Mutating a nanobody against a RecO domain protein

The starting design is a nanobody that sits against a mostly helical surface of its target, the DNA replication/recombination mediator RecO N-terminal domain-containing protein from the Parcubacteria group. All structures here are predicted, and every change in binding is a model's estimate rather than a measurement.

Target sequence: MYQKYHTEALVLGNREMSEADRVIVLFTRDFGLVRARASSIRKEHSKMRYSVQDYSRANVSLVKGKRGWRLAGAAALKSASGDRKCIGVFARIAELTVRLVHGEEKNDYLFAVLAEAHDALMREHVEASATIEIVCVARVLYALGYISTEALETALFTHTAYEREHVLEAETMRDKLLSSINKAIAETHL

Starting nanobody: QVQLQESGGGLVQPGGSLRLSCAASGFDFSLYAMYWVRQAPGEGREWVSVISWLLGITYYADSVKGRFTIARDNVKNTLYLLMDSLKSDDTAVYYCAASEKNSYDIEEYQHWGQGTQVTVSS

Computed backbone of the complex, before any changes:
Amino acid sequence: MYQKYHTEALVLGNREMSEADRVIVLFTRDFGLVRARASSIRKEHSKMRYSVQDYSRANVSLVKGKRGWRLAGAAALKSASGDRKCIGVFARIAELTVRLVHGEEKNDYLFAVLAEAHDALMREHVEASATIEIVCVARVLYALGYISTEALETALFTHTAYEREHVLEAETMRDKLLSSINKAIAETHL
Amino acid sequence: QVQLQESGGGLVQPGGSLRLSCAASGFDFSLYAMYWVRQAPGEGREWVSVISWLLGITYYADSVKGRFTIARDNVKNTLYLLMDSLKSDDTAVYYCAASEKNSYDIEEYQHWGQGTQVTVSS
Repeated sequence: MYQKYHTEALVLGNREMSEADRVIVLFTRDFGLVRARASSIRKEHSKMRYSVQDYSRANVSLVKGKRGWRLAGAAALKSASGDRKCIGVFARIAELTVRLVHGEEKNDYLFAVLAEAHDALMREHVEASATIEIVCVARVLYALGYISTEALETALFTHTAYEREHVLEAETMRDKLLSSINKAIAETHL
Repeated sequence: QVQLQESGGGLVQPGGSLRLSCAASGFDFSLYAMYWVRQAPGEGREWVSVISWLLGITYYADSVKGRFTIARDNVKNTLYLLMDSLKSDDTAVYYCAASEKNSYDIEEYQHWGQGTQVTVSS
């Protein structure tokens, strides 16, 4: 008598519990950060394995039981593709998110921040990956309440886009963004 | 198998410069905070500098601020320490270390190198 839930998600990591079991760390559109158990065994999960590789974007089916979430199905929307440097940027953003998000609360802004950063970083040629990383980190910290935007005088936190004009704006205020991030890191004990 | 291997130590005159390198393997370098720690003869270990896994943010001990520069290359999995304006007080074995979380507590560091000797003497 377990209800099945469907949501879009970003795969923030995979961790093996044993030879038979794996925990998939998902940032979901509808349920925030979810740690879902999946069997790593054999044919039952071979299709899902391709769909929930690290740093992929997928539609997932989840079951919530008394002992937590289980992954019941997955279909990939976009794999982690592109240059190793850009995949590395998203991996650091994913790790930040996993360390700071403690609940399963829906957060539309944060999901869009991460999903649009994923889209921007997984293009074939990305020249501004360092600046996209700074903006995304600042937005994650803002979404979680660690950065106040009052002193920054920017619209960068009113949207989630990483278009060229937004990257150029962030470059002009790089030192201010880094200062705010540094202060927030001290507060989070990362 | 995790390995951290320092190189670039040596003998240098006061006011001189030296660049240390630390080659890392066996772990996901880009997700670790990286550290330099030094130990002078007859003394305990002294934290020198850290570079965060997040955006490469750096911090320095007051004794080296303005003279030393920590840097990392996540493509080559290599940590650097550029030491300028060296003093005799900088004579020590320099260690590379790694931790998943930023920390000033060297007891929390998970991986350590073997160390490289730096000697500043006229």

Residues are numbered sequentially along each chain, not by an antibody scheme. The nanobody's CDR2 loop supplies most of the contact. Its Trp53 lies against target residues Arg92, Glu95, Leu96 and Arg99, its Leu54 and Leu55 cover a largely hydrophobic patch around Val137, and its Ile57 and Tyr59 meet Asn182. Leu31 in CDR1 touches the target's Arg92 and Glu95, while Glu100 and Asn102 in CDR3 make backbone hydrogen bonds to the target's Arg99 and Leu190, respectively. Each mutant is made from, and compared with, the best design so far, called the current lead.

E100Y, in CDR3, is predicted to improve binding. The glutamate offers only its backbone hydrogen bond to the target's Arg99. Tyrosine keeps that bond, rests against Arg99 and Glu95, and hydrogen bonds to Glu95, although the nanobody's Leu31 loses touch with Arg92. The added packing is a plausible reason, as is removing a negative charge near Glu95. This mutant becomes the current lead.

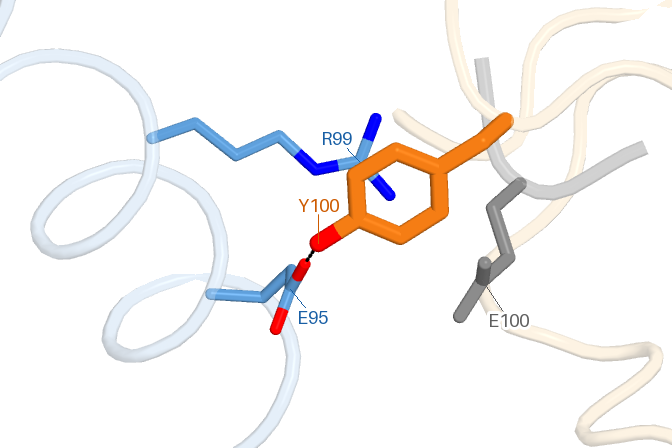
E100Y beside target residues Glu95 and Arg99, with the old side chain in gray, the new one in orange and the target's residues in blue. In every panel, a dashed line is a polar contact in that particular model; the text counts only contacts that most of the models share.

I57N, in CDR2, is predicted to impair binding severely. Isoleucine leans on the target's Asn182, and although an asparagine could in principle hydrogen bond there, the model cannot place the mutant reliably. Nonpolar packing seems to suit this position better, and Ile57 stays.

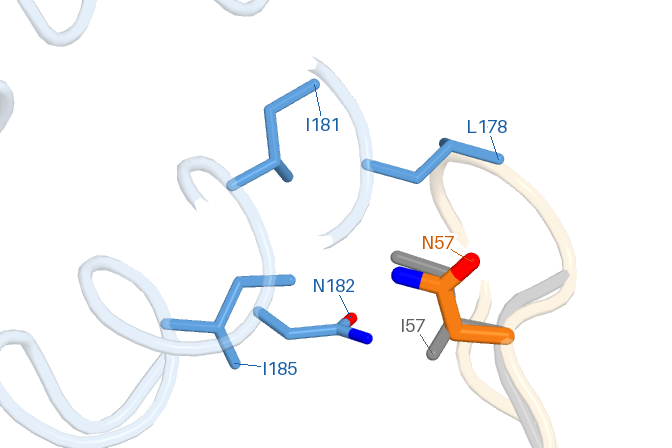
I57N laid onto the earlier design's pose, with target residues Leu178, Ile181, Asn182 and Ile185.

With L55D, also in CDR2, predicted binding falls sharply. Leucine nestles among the target's Glu133, Ile134, Val137 and Ile181, whereas the mutant has no dependable pose. Aspartate would put a charge against greasy side chains and beside another acid, both likely to be costly.

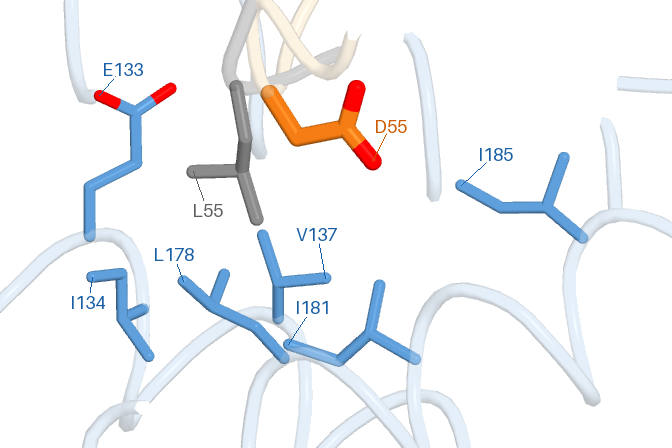
L55D overlaid on the earlier design's pose, near target residues Glu133, Ile134, Val137 and Ile181.

L55Y is predicted to impair binding greatly. Tyrosine retains much of leucine's hydrophobic character, yet no convincing complex emerges. Its long, rigid ring may fit poorly where leucine meets the target's Ile134, Val137 and Ile181. The current lead keeps Leu55.

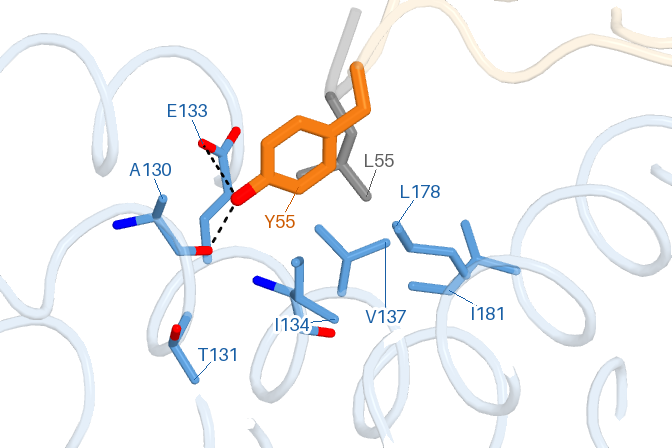
L55Y among target residues including Glu133, Ile134, Val137 and Ile181.

The CDR2 mutation Y59H is predicted to improve binding. Both side chains hydrogen bond to the target's Asn182, so the local contacts do not explain the gain. Elsewhere, the nanobody's Trp53 reaches the target's Leu190 and its Asn102 gains a backbone hydrogen bond with His189, while its Leu54 loses contact with Leu96. His59 is carried forward.

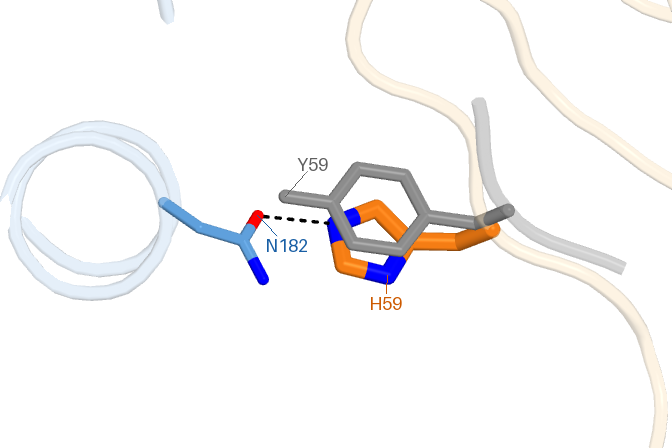
Y59H next to the target's Asn182.

In CDR1, A33N improves predicted binding. Alanine has no steady contact with the target, but the longer, polar asparagine hydrogen bonds to the backbone of Leu190, at the end of the target chain. That bond probably outweighs the packing lost between the nanobody's Asn102 and the same leucine. Asn33 joins the current lead.

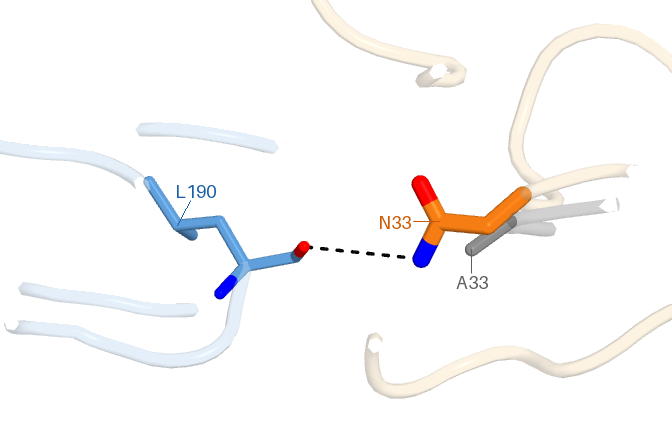
A33N next to the target's Leu190.

L55Y, now made alongside His59 and Asn33, is again predicted to impair binding heavily. Leucine's fit against the target helices gives way to an uncertain pose, so the mutations elsewhere do not appear to make room for the ring.

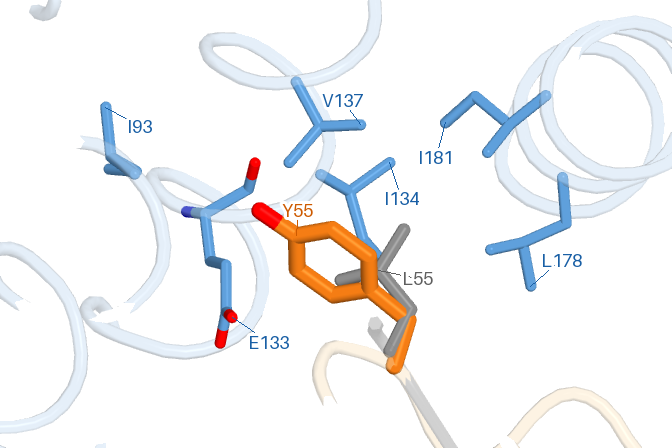
L55Y laid onto the earlier design's pose, near target residues Ile93, Glu133, Ile134, Val137 and Ile181.

W53E, in CDR2, brings a large predicted loss of binding. The broad tryptophan ring spans the target's Arg92, Glu95, Leu96, Arg99 and Leu190. Glutamate might look like a partner for the arginines, but the model finds no reliable way to seat the mutant. Charged side chains have hydrocarbon stems, and together with the leucines these probably form a surface better suited to a large ring.

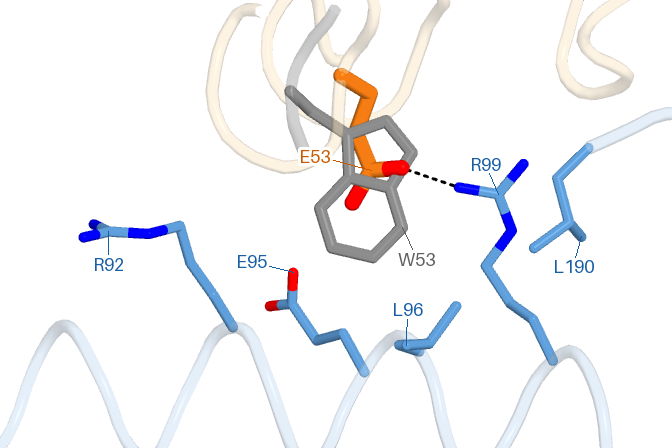
W53E with target residues Arg92, Glu95, Leu96, Arg99 and Leu190.

L55W is predicted to impair binding substantially. Tryptophan keeps leucine's partners on the target, reaches Leu178 and adds a hydrogen bond to Glu133. However, the pose shifts: the nanobody's Trp53 parts from Leu190, and its Leu54 from Val137 and Ile185. The bulkier residue seems to gain its contacts at its neighbors' expense, and Leu55 stays.

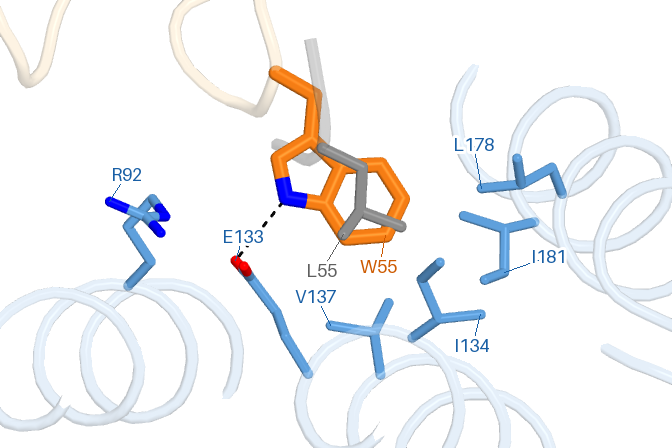
L55W among target residues including Glu133, Ile134, Val137, Leu178 and Ile181.

For the double mutant L55R/H59S, predicted binding is far weaker. It replaces both the leucine on the hydrophobic patch and the histidine bonded to the target's Asn182, and no trustworthy pose results. A long, charged residue at position 55 is a reasonable suspect, but the effects cannot be separated. Neither mutation is kept.

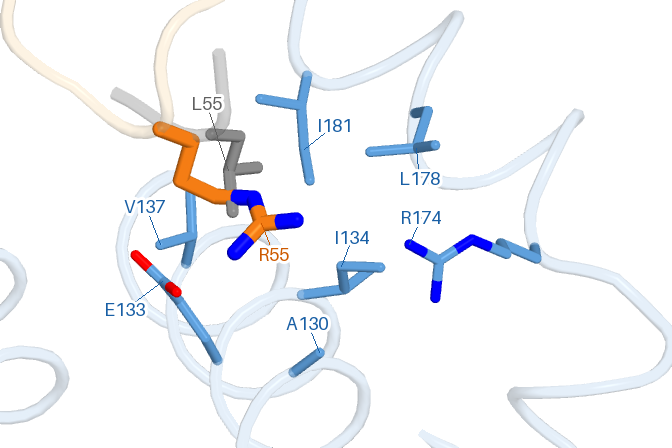
L55R among target residues including Glu133, Ile134, Val137, Arg174 and Ile181.

L31F/I57L, spanning CDR1 and CDR2, is predicted to improve binding. Phe31 preserves the contact with the target's Glu95 and a backbone hydrogen bond to Arg99 that Leu31 makes by this stage, and its ring extends to Ala91 and Arg92. Leu57 rests on the target's Asn182 as isoleucine does. The wider reach of the ring may help, though neither mutation is tested alone. Both enter the current lead.

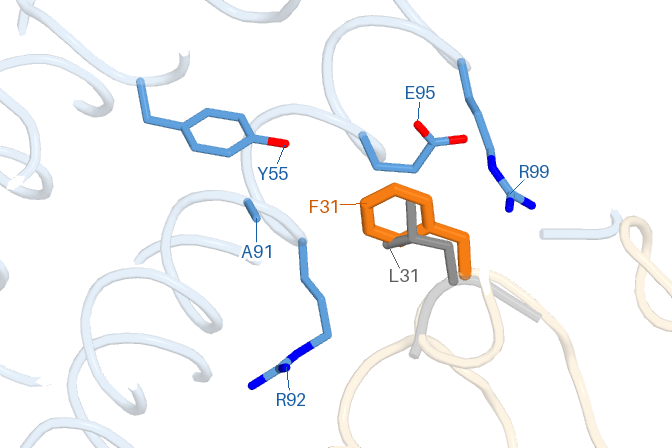
L31F with target residues Tyr55, Ala91, Arg92, Glu95 and Arg99.

W53E/L54N is predicted to impair binding drastically. Along with the tryptophan, it removes a leucine that touches the target's Leu96, Val137 and Ile185, and the nanobody's placement becomes uncertain. Polar residues probably suit this surface poorly, but since W53E is already damaging alone, the pair says little about L54N itself.

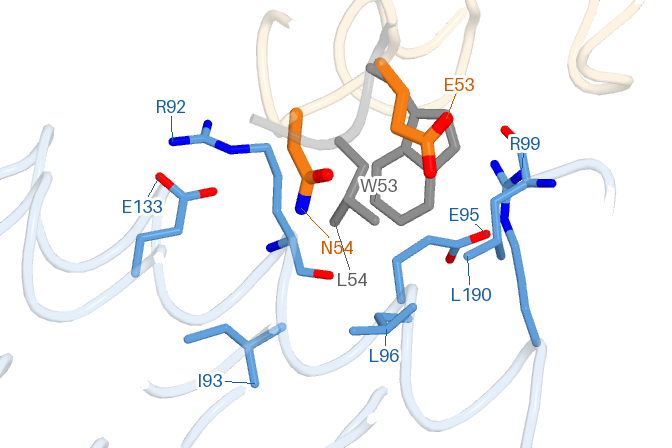
W53E/L54N overlaid on the earlier design's pose, near target residues Arg92, Glu95, Leu96, Arg99 and Glu133.

Y100F leaves predicted binding essentially unchanged. Removing the hydroxyl costs the hydrogen bond to the target's Glu95, while the packing and backbone bond with Arg99 survive. This suggests that the ring matters more than the hydroxyl. The current lead retains Tyr100.

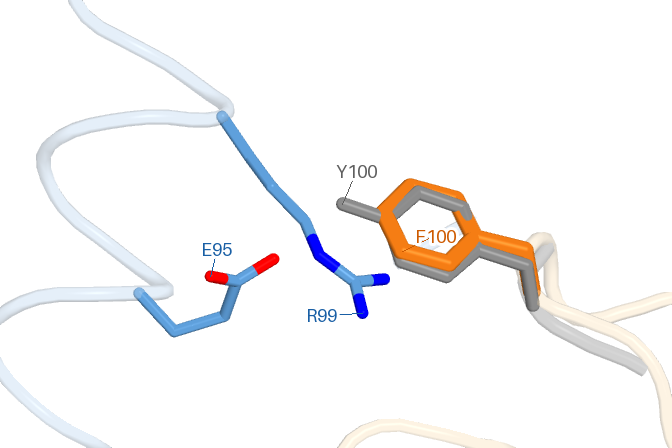
Y100F beside target residues Glu95 and Arg99.

H59Y, which restores the starting residue, is predicted to make little difference. Tyrosine hydrogen bonds to the target's Asn182 as histidine does, and also lies against it. Histidine's earlier advantage may therefore depend on the surrounding sequence, which has since changed. His59 remains.

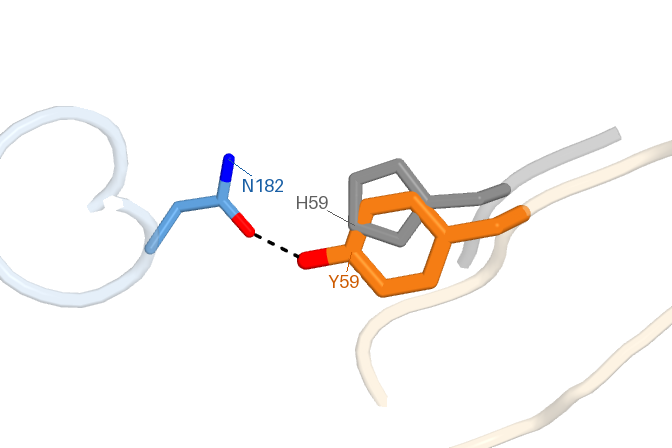
H59Y next to the target's Asn182.

With N102V, in CDR3, predicted binding holds about level. Asparagine pairs backbone to backbone with the target's His189, whereas valine makes that kind of bond with Leu190 and touches both residues. Backbone bonds need no particular side chain, which may explain the tolerance. Asn102 is kept.

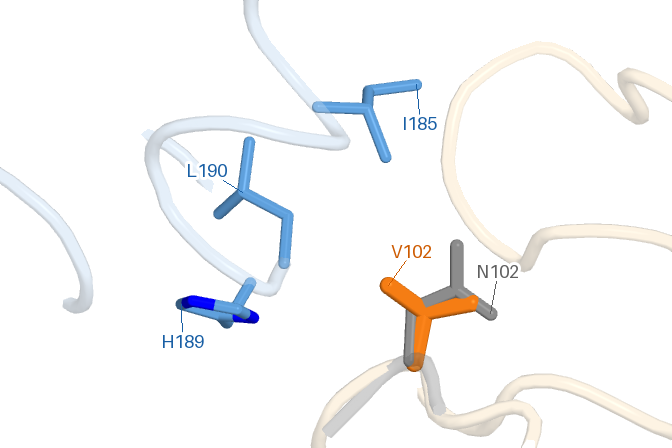
N102V with target residues Ile185, His189 and Leu190.

W53M is predicted to impair binding severely. Methionine is hydrophobic, but the model cannot settle on a pose with it. A slim, flexible chain probably cannot replace the flat surface that tryptophan spreads across the target's Arg92, Leu96, Arg99 and their neighbors.

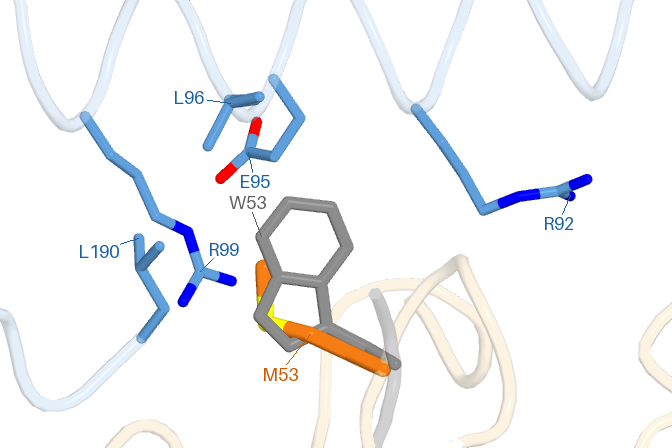
W53M laid onto the earlier design's pose, with target residues Arg92, Glu95, Leu96, Arg99 and Leu190.

W53D causes a steep drop in predicted binding. As with glutamate, no credible pose replaces the tryptophan's contacts. Aspartate is shorter still, and any attraction to the target's arginines apparently cannot offset the lost packing and a negative charge near Glu95.

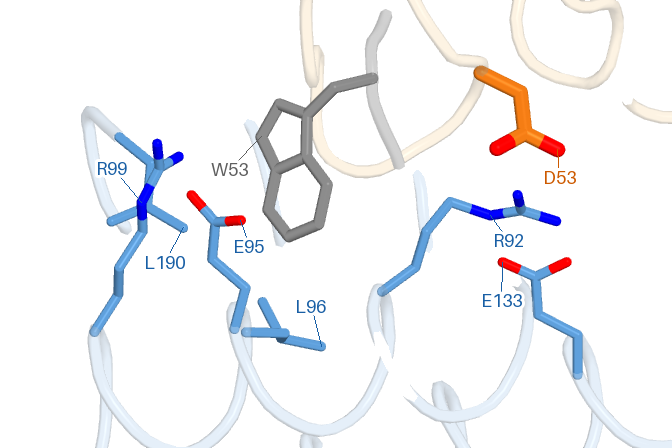
W53D among target residues including Arg92, Glu95, Leu96 and Arg99.

W53Y/Y100W is predicted to impair binding greatly. Tyr53 still meets the target's Arg92, Glu95 and Arg99 and hydrogen bonds to the backbone of Leu96, but gives up tryptophan's packing against Leu96 and Leu190. Trp100 holds on to the target's Arg99 without bonding to Glu95. Because Y100F loses that bond harmlessly, position 53 is the likelier cause, though extra bulk at 100 could contribute. Neither mutation is carried forward.

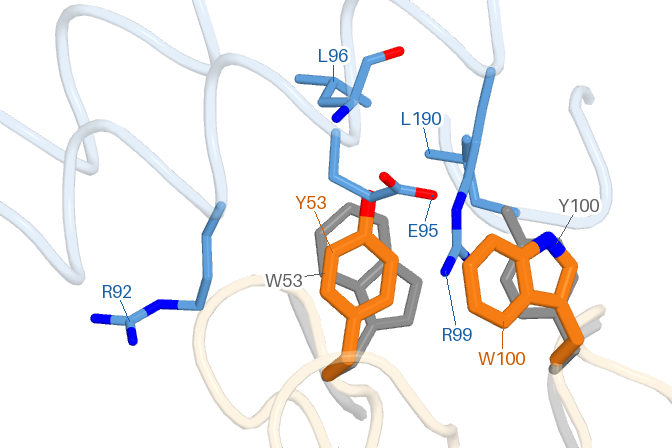
W53Y/Y100W with target residues Arg92, Glu95, Leu96, Arg99 and Leu190.

The best design of the series carries L31F/A33N/I57L/Y59H/E100Y. Its interface is modelled with confidence, and it is predicted to bind far better than the starting nanobody.

Final nanobody: QVQLQESGGGLVQPGGSLRLSCAASGFDFSFYNMYWVRQAPGEGREWVSVISWLLGLTHYADSVKGRFTIARDNVKNTLYLLMDSLKSDDTAVYYCAASYKNSYDIEEYQHWGQGTQVTVSS

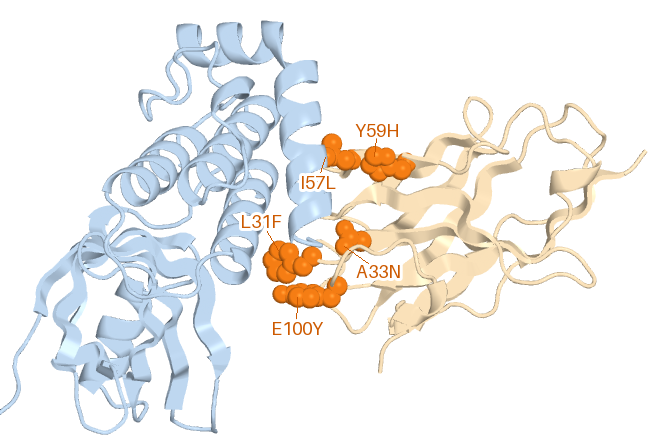
The whole final complex, with the target in pale blue, the nanobody in pale orange and the side chains that differ from the start as orange spheres.

Against this target, the predictions favor a hydrophobic CDR2 core with closely matched shapes. Nanobody position 53 prefers tryptophan, lying across the target helix from Arg92 to Arg99 and reaching Leu190. Position 55 prefers leucine against the target's Ile134, Val137 and Ile181, with the nanobody's Leu54 covering the adjoining surface. Position 57 suits an aliphatic residue, leucine or isoleucine.

Around that core, the predictions favor tyrosine or phenylalanine at 100 against the target's Arg99, asparagine at 33 to reach the backbone of Leu190, and histidine or tyrosine at 59 to bond with Asn182. Phenylalanine at 31 is favored in combination with Leu57, and position 102 accepts asparagine or valine. The changes to avoid are acidic or slimmer residues at 53, charge or bulky rings at 55, and asparagine at 57. Even a new hydrogen bond appears to be a poor trade when it disturbs the packing of the core.